# Reshaping a nanobody against an archaeal thioredoxin family protein

Our target was a thioredoxin family protein from Archaea: MKDIKIKVVGPQNPCKRCKATKSVVEEAVHQHFTSAQQEHITITHVDVSAPETIEAYGLLDTPAVVINDTIVSEGEIPKTDYIKRKLLEFHE

Our starting binder was this nanobody: QVQLVESGGGLVQPGRSLRLSCAASGYDFDFYSHAWYRQAPGKQRELVASILSSGSTNYADSVKGRFTISRDNGKNTVYLQMNSLKPEDTAVYYCNVRFTGYWGQGTQVTVSS

The predicted pose of the binder on its target:
Amino acid sequence: MKDIKIKVVGPQNPCKRCKATKSVVEEAVHQHFTSAQQEHITITHVDVSAPETIEAYGLLDTPAVVINDTIVSEGEIPKTDYIKRKLLEFHE
Amino acid sequence: QVQLVESGGGLVQPGRSLRLSCAASGYDFDFYSHAWYRQAPGKQRELVASILSSGSTNYADSVKGRFTISRDNGKNTVYLQMNSLKPEDTAVYYCNVRFTGYWGQGTQVTVSS
């Protein structure tokens, strides 16, 4: 399985909405992948205002979710089912 | 700096219990999911139990009903209660922050008569 890198983008000090978004992402990963597949997945918090973030994605509306450099959500806490559907696009 | 320090391992007879602790520091403990892994000599590291930030838990089939993962957010500590220990539970047990590269150094558990 290819590595899947998930970034939850927000302020350097994560707010409640960013923490909720990370929980949604973790639950989606837990529900969608087997334990062995989950070893190929990282979930990190990324500072929206960092120069490398702006260079890569522009100034995102937070919280944002980026999967393997594809912006899949911004400006809202996504639903778990939505993230599960987006993960299907990266399973293969 | 992220630190994970496991404790509570040791040598015990079959059928006995041990409680492992993982003291965590250097990150927002409540924000992360945690797991216990184990590695026996000559085997690959395997997931034993996990506890998500949501509170959801998961267990390997080989330990289900005997082991319980829990956490205390006030102490920034993850626990593994291991009951009815068997010789096949002998391994180094590692604490891990799920979906990250952060691991403890491990604590040895040896179950032998």
């Amino acid at each position: 399985m290819k590595d899947i890198k998930i970034k939850v983008v927000g302020p350097q000090n994560p707010c409640k909405r960013c923490k909720a978004t990370k929980s949604v992402v973790e639950e989606a990963v837990h529900q969608h992948f087997t334990s062995a597949q989950q070893e190929h997945i990282t979930i990190t918090h990324v500072d929206v205002s960092a120069p490398e973030t702006i260079e890569a994605y522009g100034l995102l509306d937070t919280p944002a979710v980026v999967i393997n450099d594809t912006i899949v959500s911004e400006g809202e806490i996504p639903k778990t089912d939505y993230i599960k559907r987006k993960l299907l696009e990266f399973h293969e | 700096q992220v630190q994970l320090v496991e404790s509570g391992g040791g040598l015990v007879q079959p059928g006995r219990s041990l409680r492992l602790s993982c003291a965590a520091s250097g990150y927002d403990f409540d924000f992360y999911s945690h797991a216990w892994y184990r590695q026996a000599p000559g085997k690959q590291r395997e997931l034993v139990a996990s506890i998500l930030s949501s509170g959801s838990t998961n267990y390997a089939d080989s330990v289900k009903g005997r082991f319980t993962i829990s956490r205390d957010n006030g102490k920034n500590t993850v626990y593994l209660q291991m009951n009815s220990l068997k010789p096949e539970d002998t391994a180094v047990y590692y604490c891990n922050v799920r979906f990250t590269g952060y691991w403890g150094q491990g604590t040895q558990v040896t179950v032998s008569s």

Every structure and outcome here was predicted by computation, and none came from an experiment. Residues are numbered sequentially along each chain, not by an antibody scheme.

Let's begin with the site: a helical face of the target running from C18 to H30, with the loop residue P14, the helical Q38 and E39, and a strand from I41 to H45. The nanobody's CDR1 and CDR2 met the helical face, its CDR3 reached Q38 and the strand, and its framework Y37 hydrogen-bonded to target E39. Each step changed the best design so far, which I'll call the parent.

## 1. F31->D and S33->N

In CDR1, F31 rested against target P14, K19 and K22, and S33 hydrogen-bonded to target E26. Applied together, these changes yielded a looser predicted binder, and the parent stayed. The variant could not be placed reliably. Trading a large nonpolar ring for a short acid may have cost packing, but either change could have been responsible.

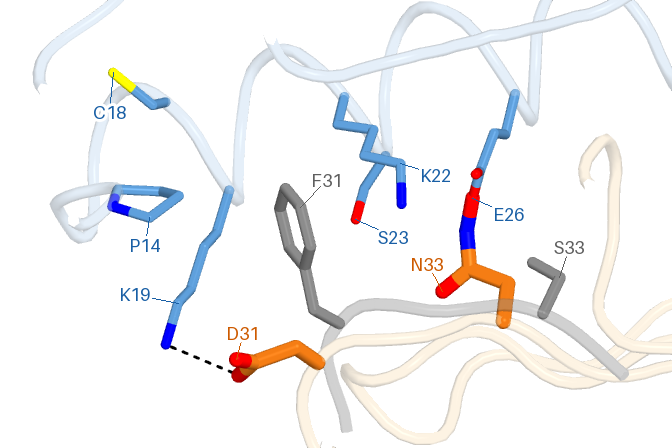
F31->D and S33->N near target P14, K19, K22 and E26, with old side chains gray, new ones orange and target residues blue. Here and below, any dashes link polar atoms that lie close in one sampled model; the text follows the consensus of the predictions, so the two can differ.

## 2. N58->S and F99->W

N58 in CDR2 lay against target H30. F99 in CDR3 touched target E26, V29, Q38, T42 and I43, pairing backbones with I43. The expected effect on affinity was beneficial, and both changes were kept. S58 only grazed H30, while W99 retained the old contacts, reached target I41 and hydrogen-bonded to Q38. The larger ring plausibly fitted better between helix and strand, though it was never introduced alone.

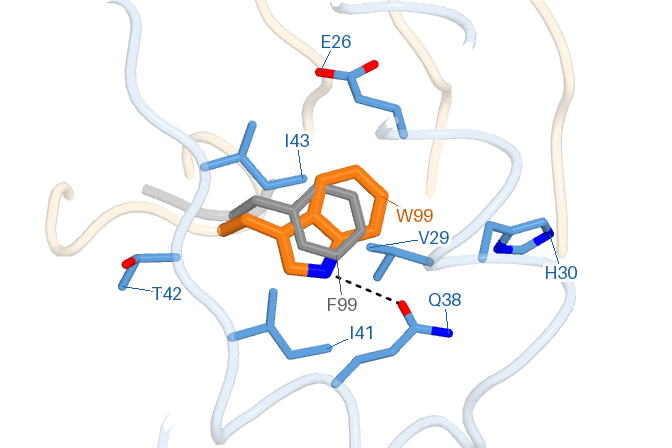
F99->W among target E26, V29, Q38, I41 and I43.

## 3. F31->L and G101->A

F31 now touched target P14, K19, K22 and H45, while G101 in CDR3 had no lasting contact. Predicted binding improved, giving us a new parent. L31 kept the same partners, and A101 found none. Elsewhere, binder Y32 gained a hydrogen bond to the backbone of target H45, and binder R98 a salt bridge with target E39. Either change may have let the loops settle differently.

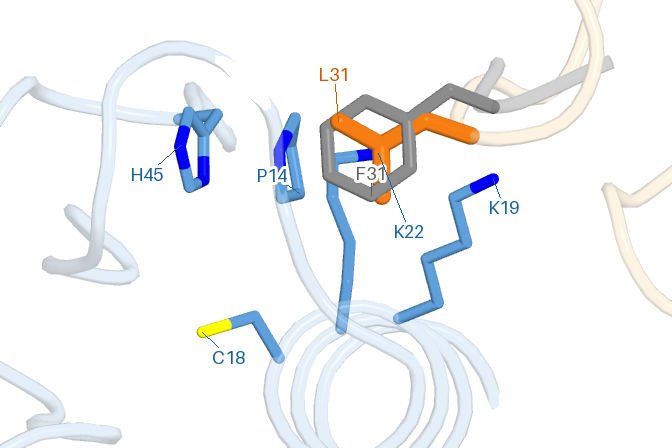
F31->L beside target P14, K19, K22 and H45.

## 4. D28->Y and S33->T

D28 in CDR1 brushed target P14 and K19, and S33 bonded to target E26. The pair yielded a binder predicted to be about equivalent to the parent, which we retained. Y28 lay against target N13 and P14, hydrogen-bonding to N13, and T33 preserved the E26 bond. Notice that added contacts need not bring a gain.

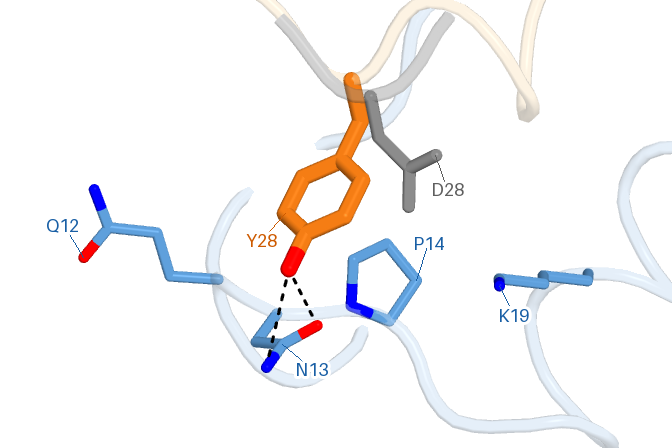
D28->Y near target N13, P14 and K19.

## 5. S33->Y and S58->A

Here S33, partner of target E26, became aromatic, and S58, just within reach of target H30, lost its hydroxyl. The computed effect on affinity was strongly detrimental, and both were dropped. No dependable bound arrangement emerged. I suspect crowding at position 33, although this pair alone could not establish that.

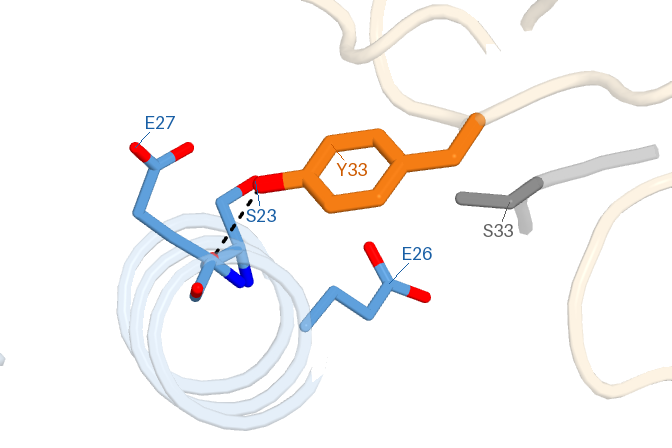
S33->Y with target S23, E26 and E27.

## 6. S53->G and S58->N

In CDR2, S53 hydrogen-bonded to target S23 and E26, and S58 skimmed target H30. Modelled binding deteriorated sharply, so the parent stood. The variant's placement was uncertain. N58 merely restored the starting residue, so suspicion fell on glycine, which removes a hydroxyl and loosens the backbone, but the two were not separated.

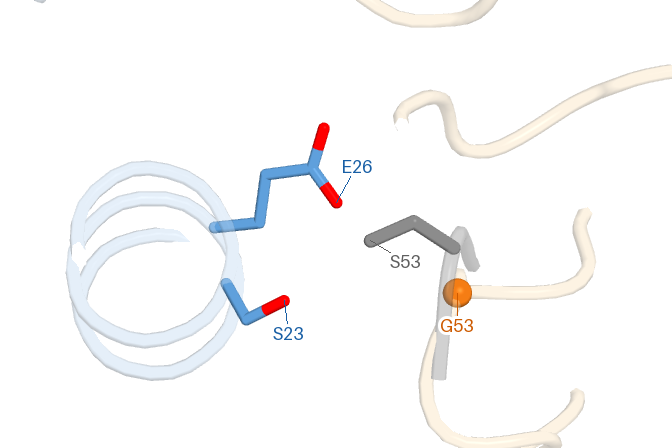
S53->G beside target S23 and E26.

## 7. S56->T

S56 in CDR2 had no stable contact with the target. Threonine here yielded a tighter predicted binder and was carried forward. T56 and binder S54 both hydrogen-bonded to target E27, and the backbone of binder S33 bonded to target E26. Perhaps the branched side chain steadied the loop facing these acids.

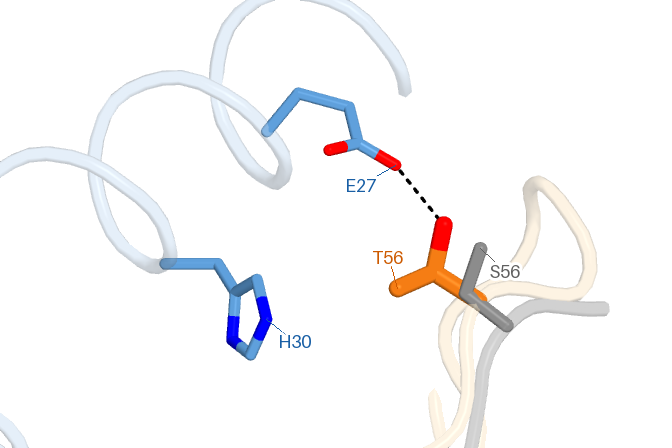
S56->T near target E27 and H30.

## 8. L31->E

L31 sat against target P14, K19, K22 and H45. The expected effect on affinity was severely detrimental, and leucine stayed. E31 hydrogen-bonded to H45 but lost contact with K19, while binder Y32 lost its bond to H45 and binder S33 its backbone bond to target E26. Why would an acid fail beside two lysines? Their stems are hydrocarbon, and this spot probably favored nonpolar packing over charge pairing.

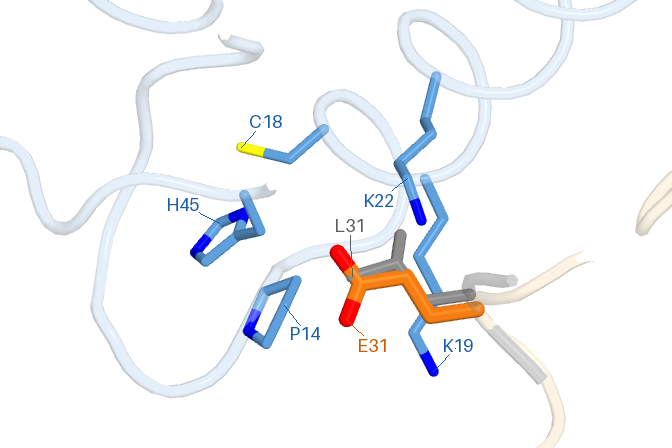
L31->E among target P14, K19, K22 and H45.

## 9. R98->T

R98 in CDR3 hydrogen-bonded to target Q38 and formed a salt bridge with target E39. Predicted binding deteriorated greatly, and we kept arginine. T98 made no lasting contact, and the bonds from binder D28 to target K19 and binder Y37 to target E39 were among the other losses. Threonine presumably lacked both the reach and the charge.

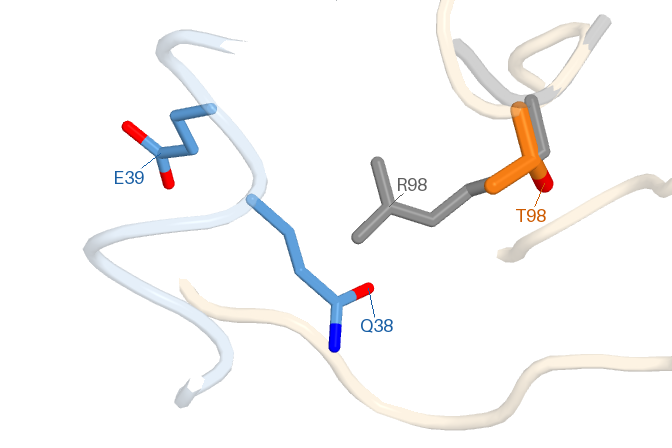
R98->T beside target Q38 and E39.

## 10. S33->D

By now S33 held target E26 through both backbone and side chain. Aspartate yielded a far looser predicted binder and was discarded. There was no trustworthy complex to inspect, but repulsion between neighboring carboxylates was a likely cause.

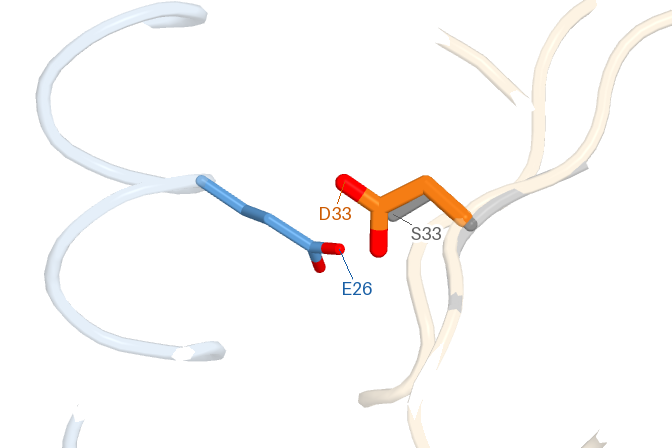
S33->D beside target E26, with the variant laid onto the earlier design's pose.

## 11. S33->A

This change removed the hydroxyl that S33 offered to target E26. The computed effect on affinity was beneficial, and alanine joined the parent. A33 kept only the backbone bond, and binder S54 and T56 lost their bonds to target E27. So the contacts did not explain the gain. Possibly a small, uncharged side chain mattered more than the hydroxyl.

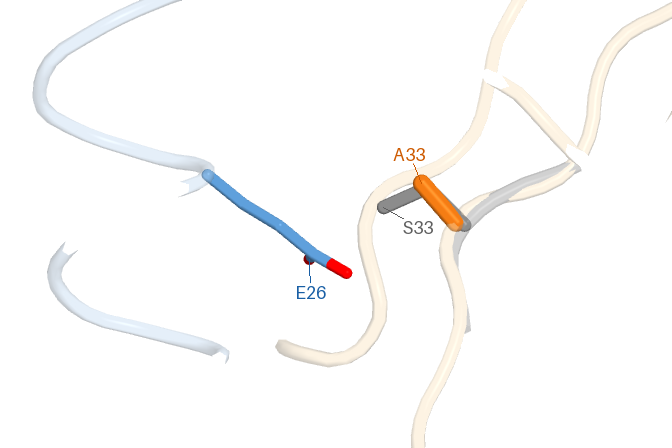
S33->A next to target E26.

## 12. W99->Y

W99 spanned target E26, V29, Q38 and I41 through I43. Predicted binding remained comparable, and tryptophan stayed. Y99 gave up E26 and I41, but hydrogen-bonded to Q38 and kept the backbone pairing with I43. Apparently either large ring, each with a polar group, could serve.

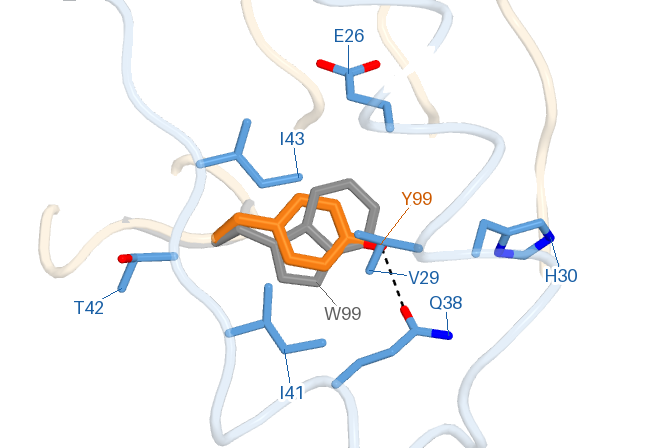
W99->Y among target E26, V29, Q38, I41 and I43.

## 13. H34->M

H34 in CDR1 made no persistent contact with the target. Methionine yielded a binder expected to be on a par with the parent, and was not adopted. M34 did not engage the target either, which probably explained the indifference.

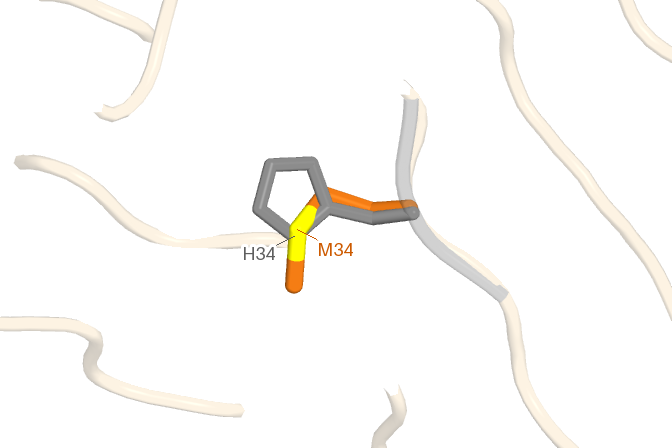
H34->M, with no target residue close enough to be drawn.

## 14. R98->Y

We returned to R98, partner of target Q38 and E39. The modelled effect on affinity was detrimental, so the parent stood. Y98 still bonded to Q38, but the salt bridge was gone, as was the packing of binder Y37 against E39. Keeping Q38 may explain why tyrosine cost less than threonine had.

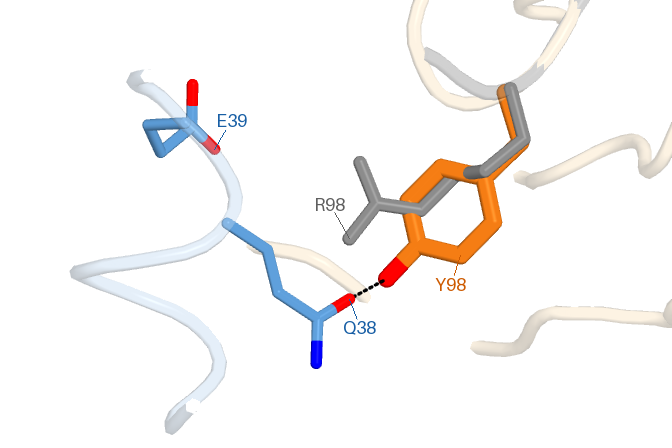
R98->Y near target Q38 and E39.

## 15. L52->F

L52 in CDR2 nestled against target E26, E27 and H30. Computed binding deteriorated, and leucine was retained. F52 touched only H30. Binder S53 gained a bond to target S23, but binder D28 lost its salt bridge with target K19. The rigid ring probably followed the helix surface less well.

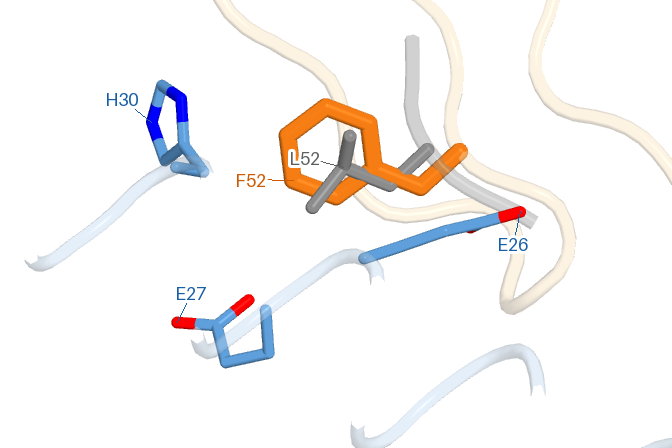
L52->F beside target E26, E27 and H30.

## 16. A33->Y

A33 met target E26 through its backbone alone. Tyrosine yielded a much looser predicted binder and was rejected. As in step 5, the nanobody could not be positioned with confidence, but this time tyrosine was the only change, supporting the idea that space here was tight.

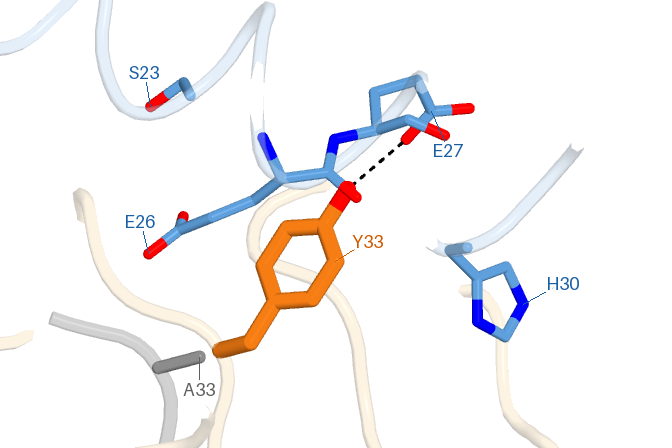
A33->Y with target S23, E26, E27 and H30.

## 17. D28->I and G55->N

D28 formed a salt bridge with target K19, while G55 in CDR2 had no regular partner. Predicted binding remained comparable, and neither change was kept. I28 leaned on target P14, and N55 stayed unengaged. Binder D30 took over the bridge to K19, which may have offset the loss.

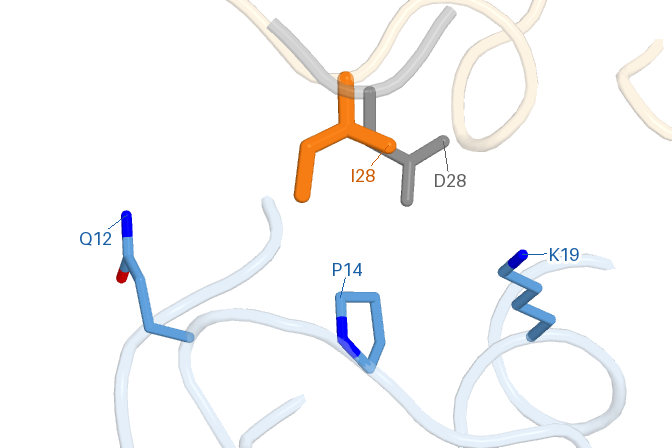
D28->I near target Q12, P14 and K19.

## What this target wants from a binder

The best design came from step 11 and was predicted to bind far better than the start, with a confidently modelled interface. It carried F31->L, S33->A, S56->T, N58->S, F99->W and G101->A.

Here is its sequence: QVQLVESGGGLVQPGRSLRLSCAASGYDFDLYAHAWYRQAPGKQRELVASILSSGTTSYADSVKGRFTISRDNGKNTVYLQMNSLKPEDTAVYYCNVRWTAYWGQGTQVTVSS

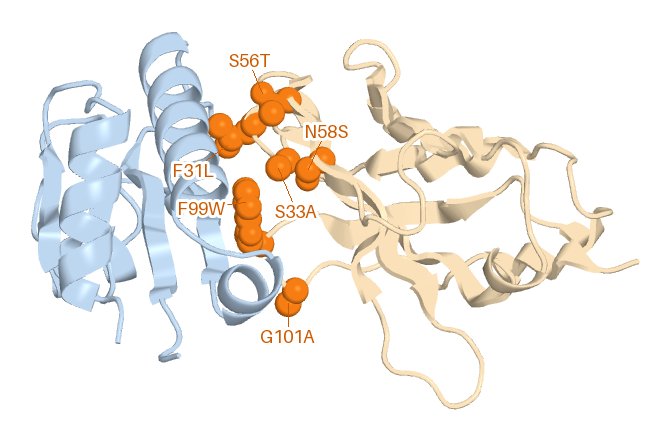
The whole final complex, with the target pale blue, the binder pale orange and side chains that differ from the start as orange spheres.

So what did the predictions favor? In CDR3, they favored tryptophan or tyrosine at 99, lying between helix and strand with its backbone paired to target I43. Beside it they favored the long, positive R98 for target Q38 and E39, supported by framework Y37.

In CDR1, they favored nonpolar leucine at 31 against target K19 and K22, and a small, uncharged residue at 33, best of all alanine, whose backbone met target E26. Binder Y32 added a bond to target H45. In CDR2, they favored leucine at 52, probably serine at 53, and threonine at 56, although its direct contact did not last. Binder positions 28, 34 and 55 appeared tolerant.

They argued against acids at 31 or 33, aromatic bulk at 33 or 52, and giving up the charge at 98. On this surface, fit and charge seemed better guides than simply adding hydrogen bonds.